# A nanobody against a bacterial DUF1934 protein

The binder covers a patch of β-strands and the loops beside them on a bacterial DUF1934 domain-containing protein. The surface mixes hydrophobic side chains, exposed backbone and charged groups.

Target sequence: MTKDVLLSISGLQFAARDEEDVEPIEMITAGDYYKKNGKHYILYDEVMEGFDGNIKNVIKLTEDSLDITKKGISNVHMIFEKNRKNVSYYNTPFGSLLIGIDAKSVDIAETEDTIDVKVKYNLEVNYEHLADCSITMNIKSKESGNFTLS

Starting nanobody (VHH): QVQLQESGGGLVQAGGSLRLSCAASGRTSDIIAMGWFRQAPGKEREFVAAISLYTDSTKYVDSVKGRFTISRDNSKNTVYLEMNSLKPEDTAVYYCGAGKTWSRYSILPSQYDYWGQGTQVTVSS

Structure prediction before any mutation:
């Protein structure tokens, strides 16, 4: 994995879509990659409509977990571990929510130049089920096209 | 770091066509999205069209759907805005923007880190 990466994320959202499964919101962004103590770290920034400043994101990946920290105009720490419910506060300019994440599967596959993440989870708000959700994530070295060996 | 240069603006009669181009140079590897915005005198900058350089997904403001087409060349360094069936209300300075992220927010100027100087499009009746 190179330091400069292309990050694709689909399905990272909290609002429910009642009559259907959550409609994926796709994002493709430039990011920074680091590996530290056997763990993958991906950093990227995002903006929120109607607000100045940005949200700084840190994604941490192990062999079986996805950890996302957002800091800025919104703040949250989301942990996805199979068969383990994780609870955190989601702070926004519009208020705070107590969210529960009950990950049903966390699948992480890596090659020399890619990381693919698929997560299925139940989302709870104030301890009540809100939605069944999924995340698809791809991290790719920006220079992978320059090498035929990967 | 990234420089954007628009071209192709001009004066055209209503119902006519123009093709705008935006060439990106410099450190372009970080550019994921490019878009067109426009600003008429006394008005705020308005979203027109945007394209993902990696998926070719596009977005348009409703007022130009079916009339304008955004596209790119194979190098991912140049985007085009083909403007057909032009109306006097399309008169504005058209700005090219480039950003590091493609998402539902690519309709917002704040999503774009780099801007060109603008090119004037004037549509006469």
């Amino acid at each position: 994995m190179t330091k400069d990466v292309l990050l694709s994320i689909s399905g990272l959202q909290f609002a429910a879509r009642d009559e259907e499964d959550v409609e994926p919101i796709e994002m493709i962004t430039a990011g920074d990659y680091y590996k530290k103590n056997g763990k993958h770290y991906i950093l990227y920034d995002e903006v929120m409509e109607g607000f100045d400043g940005n949200i700084k994101n840190v994604i941490k990946l192990t062999e079986d977990s996805l950890d996302i920290t957002k800091k800025g105009i919104s703040n949250v720490h989301m942990i996805f571990e199979k068969n383990r419910k994780n609870v955190s506060y989601y702070n926004t300019p519009f208020g705070s929510l107590l969210i529960g994440i009950d990950a049903k599967s966390v699948d992480i596959a890596e090659t020399e130049d890619t990381i693919d993440v698929k997560v299925k989870y139940n989302l709870e708000v104030n301890y009540e089920h809100l939605a069944d959700c999924s995340i698809t994530m791809n991290i790719k070295s920006k220079e992978s096209g320059n090498f035929t060996l990967s | 770091q990234v420089q954007l240069q628009e071209s192709g603006g001009g004066l055209v009669q209503a119902g006519g066509s123009l093709r705008l181009s935006c060439a990106a140079s410099g450190r372009t590897s970080d550019i994921i999205a490019m878009g067109w915005f426009r600003q008429a005198p006394g008005k705020e900058r308005e979203f027109v069209a945007a394209i993902s350089l990696y998926t070719d997904s596009t977005k348009y403001v409703d007022s130009v759907k079916g009339r304008f087409t955004i596209s790119r060349d194979n190098s991912k360094n140049t985007v085009y805005l083909e403007m057909n069936s032009l109306k006097p209300e399309d008169t504005a300075v058209y700005y090219c923007g480039a950003g590091k992220t493609w998402s539902r927010y690519s309709i917002l100027p704040s999503q774009y880190d780099y801007w060109g100087q603008g090119t004037q499009v004037t549509v006469s009746s």

Numbering runs sequentially along each chain, with no antibody scheme. All structures and binding changes here are computational predictions, not observations.

At the start, the nanobody's CDR3 residues K100 to R104 lie along the target strand from I25 to A30. Each candidate is compared with the parent sequence, the best design up to that point.

## CDR3 and the central strand

Re: R104W on this binder, the prediction is looser binding. The parent's R104 packs on target I25 and sits near the like charge of target R17. Tryptophan would remove that repulsion, but the candidate has no reliable pose, so contacts cannot explain the loss.

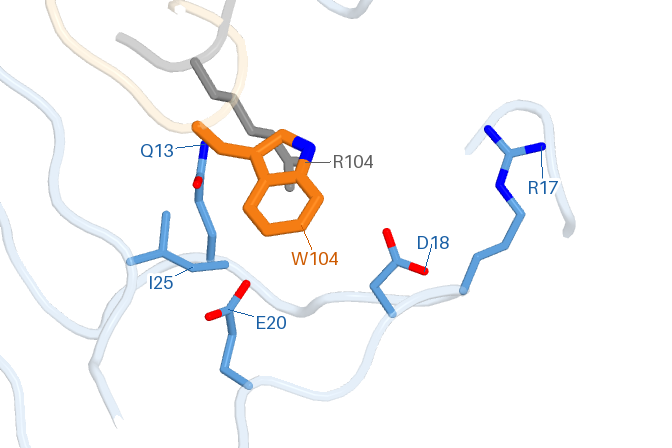
R104W near target Q13, R17 and I25, with the old side chain gray, the new one orange and target residues blue. The close-ups each come from a single predicted structure, whose polar contacts are dashed; the discussion ignores those that don't recur across predictions.

The W102Y candidate should bind less tightly than the parent sequence. Both aromatics pack on target I28 and share a backbone-to-backbone hydrogen bond with it. The larger indole may cover the isoleucine better, though the contacts show no difference.

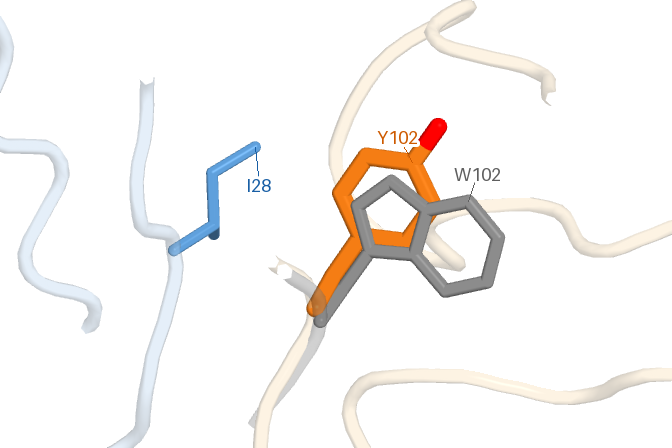
W102Y beside target I28.

Introduce Y54L+T101S+R104Y and the model gives a large decline in binding. In the parent, Y54 of CDR2 rests on target L6, T101 packs on target M27 and T29 and hydrogen-bonds to T29, and R104 lies on target I25. Serine keeps the hydroxyl but lacks threonine's methyl, which may cost packing. With no dependable pose, the three edits cannot be separated.

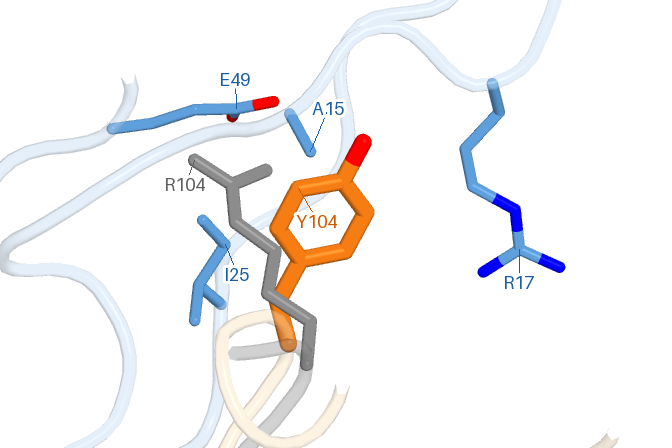
R104Y among target A15, R17, I25 and E49.

## CDR1, CDR2 and their neighbours

Assuming the binder acquires S52N, the complex is predicted to be more stable. Serine and asparagine alike only graze target I28 from CDR2, and the differences appear elsewhere. Binder A24 now packs on target F147, and binder D30 packs on target A30 while coming near the like charge of target D4. The edit may act indirectly, by changing how the loops sit. S52N is carried forward.

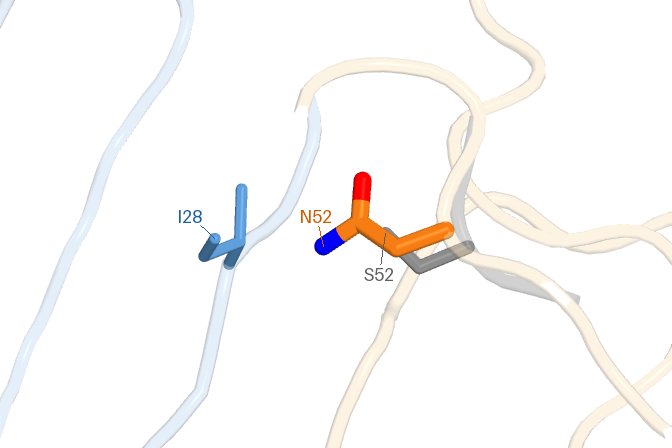
S52N next to target I28.

Re: S29Q+T101M+S103I, the computed binding is far looser. The parent's S29, in CDR1, uses its backbone to hydrogen-bond with target K142 and G145. Binder T101 and S103 both lie on target M27. All three replacements are larger, and methionine cannot reproduce the threonine hydroxyl's bond to target T29. Crowding is plausible, but no trustworthy pose is available to show it.

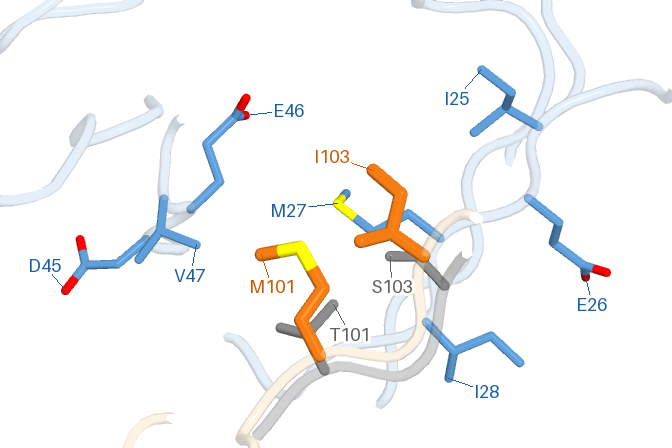
T101M and S103I near target I25, M27, I28 and D45.

The D30N+Y54E candidate should bind more tightly than the parent sequence. Binder N30 keeps the packing on target A30, and sheds both the salt bridge to target K142 and the repulsion from target D4. Binder E54 still packs on target L6, but lacks the tyrosine's contact with target L149.

Elsewhere, binder K100 gains a salt bridge to target D45, while binder A24, I31 and M34 come off target F147. A neutral amide may suit a site flanked by opposite charges, although neither edit is tested alone. Both join the parent sequence.

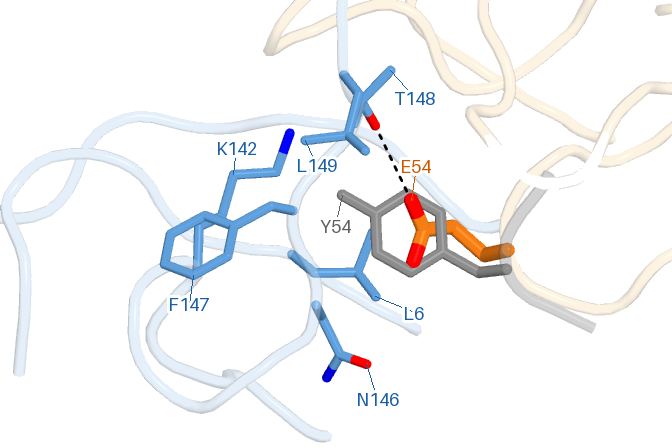
Y54E with target L6, K142, F147 and L149.

## The CDR3 residues around target D45

Introduce K100F+S110W and a steep decline in binding is predicted. The parent's K100 hydrogen-bonds through its backbone to target T29 and A30, and its amine pairs with target D45. Binder S110 only brushes target V47. Phenylalanine removes the charge and tryptophan adds considerable bulk. Either could matter, as the model cannot place this candidate with confidence.

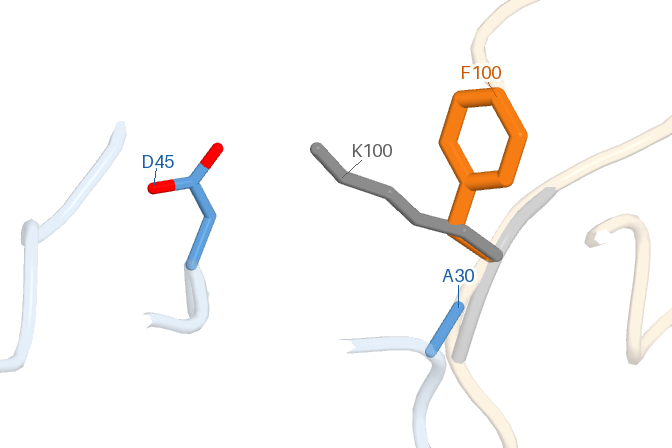
K100F, laid onto the parent's pose, beside target A30 and D45.

Assuming the binder acquires K100Y alone, the complex is expected to be much less stable. No reliable pose emerges, so one edit here is enough to unsettle the modelled interface. Tyrosine could in principle keep lysine's backbone bonds to target T29 and A30, but it cannot form the salt bridge with target D45. The likely cause is the missing charge, the ring's shape, or both.

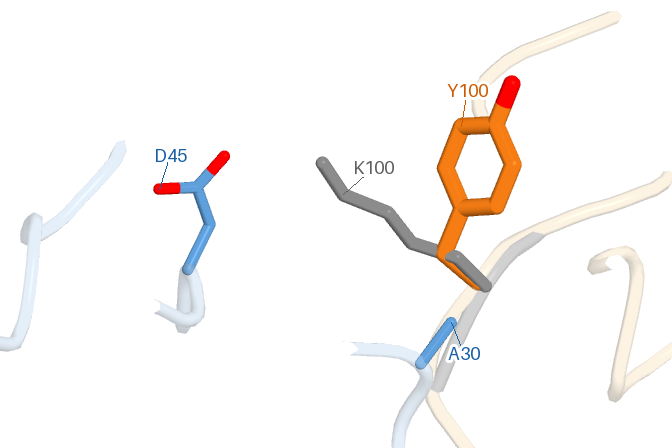
K100Y, laid onto the parent's pose, beside target A30 and D45.

Re: I32N+K100Y+R104M, the model predicts far looser binding, with no settled pose. The parent's I32, in CDR1, packs on target I28, T29 and A30, a largely nonpolar patch that seems ill suited to asparagine. Binder R104 now lies on target A15 and I25 and forms a salt bridge with target E23, which methionine cannot do. Since K100Y is so costly alone, this result says little about the other two edits.

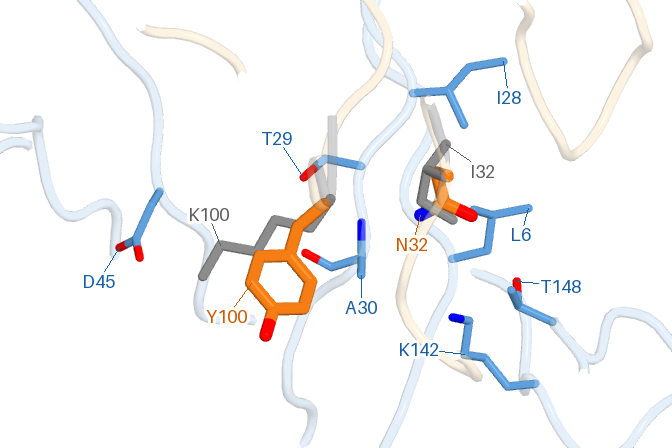
K100Y and I32N, laid onto the parent's pose, near target L6, I28, A30 and D45.

The N30D+K100L+Y105F candidate should bind much less tightly than the parent sequence. Binder N30, which packs on target A30, reverts to the acid that earlier sat near target D4. Binder Y105, on target I25, loses its hydroxyl. Leucine at 100 has no ring but also no charge for target D45, which fits a role for the salt bridge. The pose is too uncertain to confirm that.

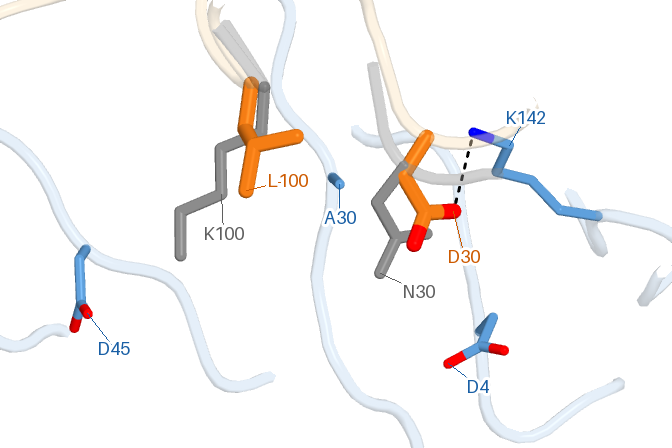
K100L and N30D with target D4, A30, D45 and K142.

Introduce N30S+K100L+W102F and the computed result is a sharp drop in binding, without a credible pose. Serine shortens the binder side chain resting on target A30. Phenylalanine shrinks W102, whose backbone pairs with that of target I28. The loss of the lysine opposite target D45 is a suspect shared with the previous candidate, though it is not isolated here.

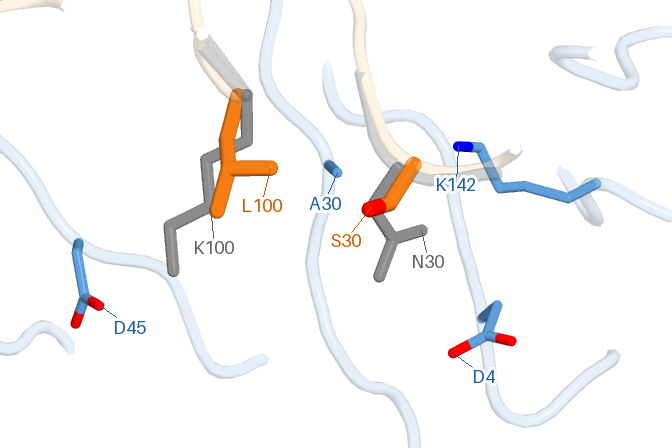
K100L and N30S, laid onto the parent's pose, near target D4, A30, D45 and K142.

## The flanking loops and the strand between them

Assuming the binder acquires I31T+T55S+L108G, the modelled complex is more stable. In CDR1, I31 has no steady contact and T31 just reaches target F147. In CDR2, S55 gives up threonine's faint touch on target I28.

The larger change is in CDR3. Binder L108 packs on target E49, whereas G108 hardly meets it. Binder P109 now packs on that glutamate, and S110 hydrogen-bonds to it through both backbone and side chain. Glycine may let the loop bring polar partners to the acid, but credit belongs to the three edits together. All are carried forward.

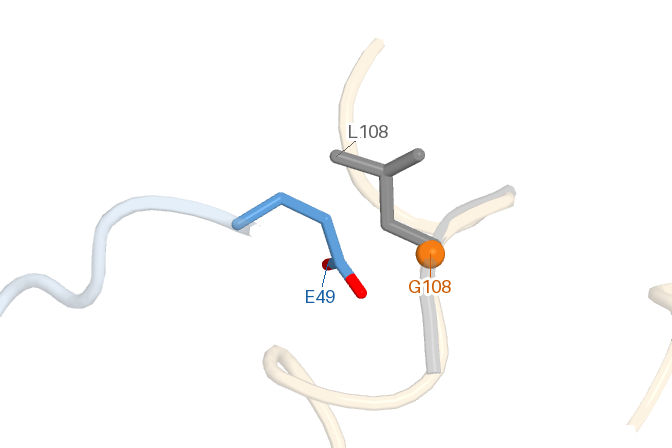
L108G beside target E49.

Re: K100Y+T101L+R104K, predicted binding is far looser and the pose is unresolved. Tyrosine again removes the binder's salt bridge to target D45, and leucine removes the hydroxyl that bonds to target T29. Lysine keeps the charge of R104, which packs on target A15 and I25, but K100Y masks whether that swap is tolerated.

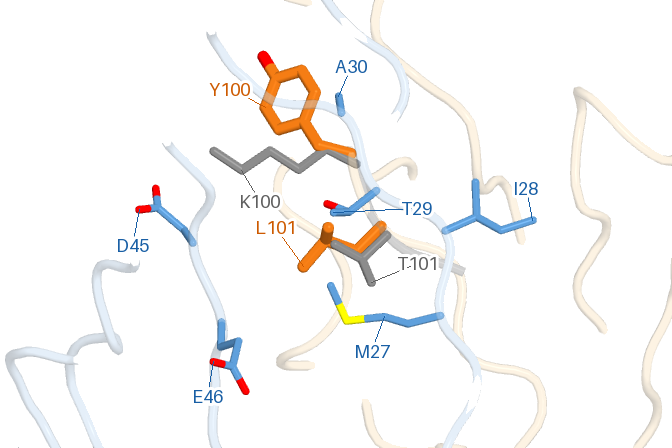
K100Y and T101L, laid onto the parent's pose, near target M27, T29, A30 and D45.

The I32W+K100Q+Q111L candidate should bind far less tightly than the parent sequence. The parent's I32 fits against target L6, I28 and A30, where tryptophan may be too large, and its Q111 packs on target V47. Glutamine at 100 is flexible and polar but cannot form a salt bridge with target D45. That again points toward charge, though three edits and no firm pose leave the cause open.

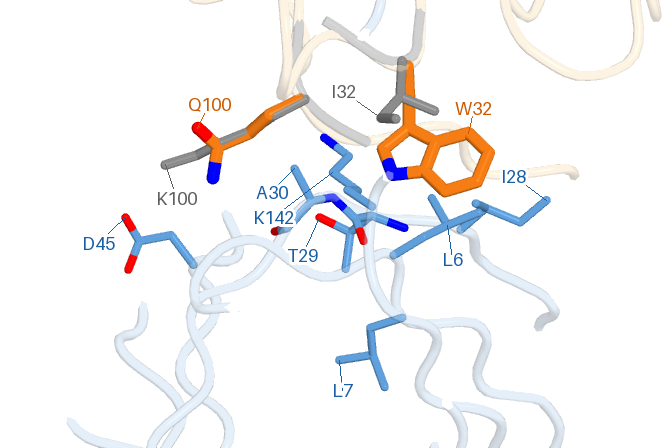
I32W and K100Q, laid onto the parent's pose, near target L6, I28, A30 and D45.

Introduce T31L+Y105K and the prediction is a large decline in binding. Binder L31 packs on target F147 more fully than threonine does. However, K105 only skims target Q13 and I25, where tyrosine packs on I25. Binder P109 and S110 also lose their packing on target E49, and S110 loses its backbone bond to it. The ring at 105 may help hold this part of CDR3 in place, though T31L could contribute to the loss.

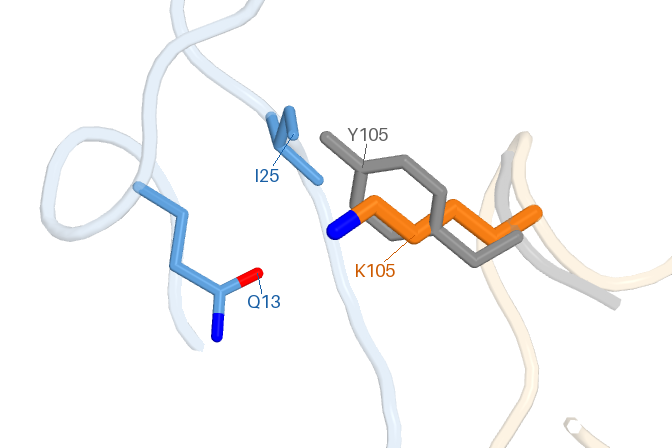
Y105K near target Q13 and I25.

Assuming the binder acquires G26Y+S29D+R104V, the complex is expected to be less stable. In CDR1, the backbone bond from G26 to target T148 gives way to glancing contacts between Y26 and target N146, F147 and T148. Binder D29 keeps the backbone bond to target K142, packs on target S144 and G145, and bonds to the G145 backbone. Binder V104 holds target I25 but no longer reaches A15. The losses at 26 and 104 seem to outweigh any gain at 29.

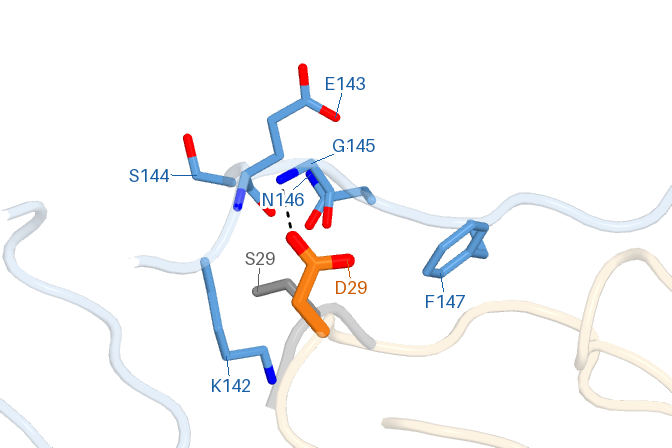
S29D beside target K142, S144 and G145.

Re: T101V+Q111E, the model predicts much looser binding, with no dependable pose. Valine matches the shape of the parent's T101 but lacks the hydroxyl that bonds to target T29. Glutamate puts a negative charge where Q111 packs on target V47, in a region that includes the acidic D45 and E49. Either change could account for the result.

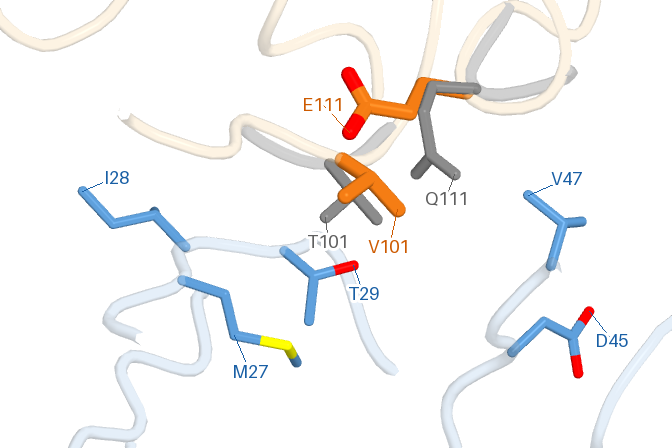
T101V and Q111E, laid onto the parent's pose, near target M27, T29, D45 and V47.

## What the target wants from a binder

The best design carries D30N+I31T+S52N+Y54E+T55S+L108G. It is predicted to bind far better than the starting nanobody, and its interface is modelled with confidence.

Final sequence: QVQLQESGGGLVQAGGSLRLSCAASGRTSNTIAMGWFRQAPGKEREFVAAINLESDSTKYVDSVKGRFTISRDNSKNTVYLEMNSLKPEDTAVYYCGAGKTWSRYSIGPSQYDYWGQGTQVTVSS

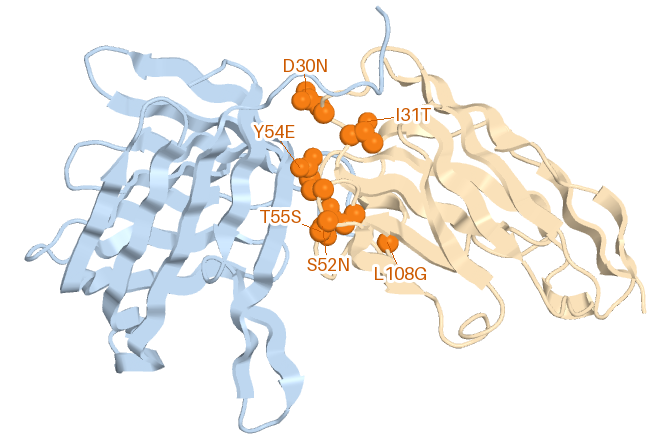
The whole final complex, with the target pale blue, the binder pale orange and the side chains that differ from the start as orange spheres.

The predictions favor keeping binder residues 100 to 105 intact along the central target strand, where K100 and W102 supply backbone hydrogen bonds. Single edits support lysine at 100, opposite target D45, along with tryptophan at 102 and arginine at 104. Evidence from combined edits is weaker. It favors threonine at 101 for target M27 and T29, tyrosine at 105 for target I25, and isoleucine at 32 for target L6, I28 and A30.

Around that core, the predictions favor asparagine at binder position 52 and, as part of a pair with E54, neutral N30, which hydrogen-bonds to target K142. They also favor the set containing G108, in which binder P109 and S110 engage target E49. On the other flank, binder G26 and T28 hydrogen-bond to target T148, while T28, L53 and framework N77 pack on target F147.

The changes to avoid are uncharged residues at binder position 100, loss of threonine at 101, and added bulk in the CDR3 stretch along the strand. The predicted gains come from edits around that stretch, mostly to small or polar side chains.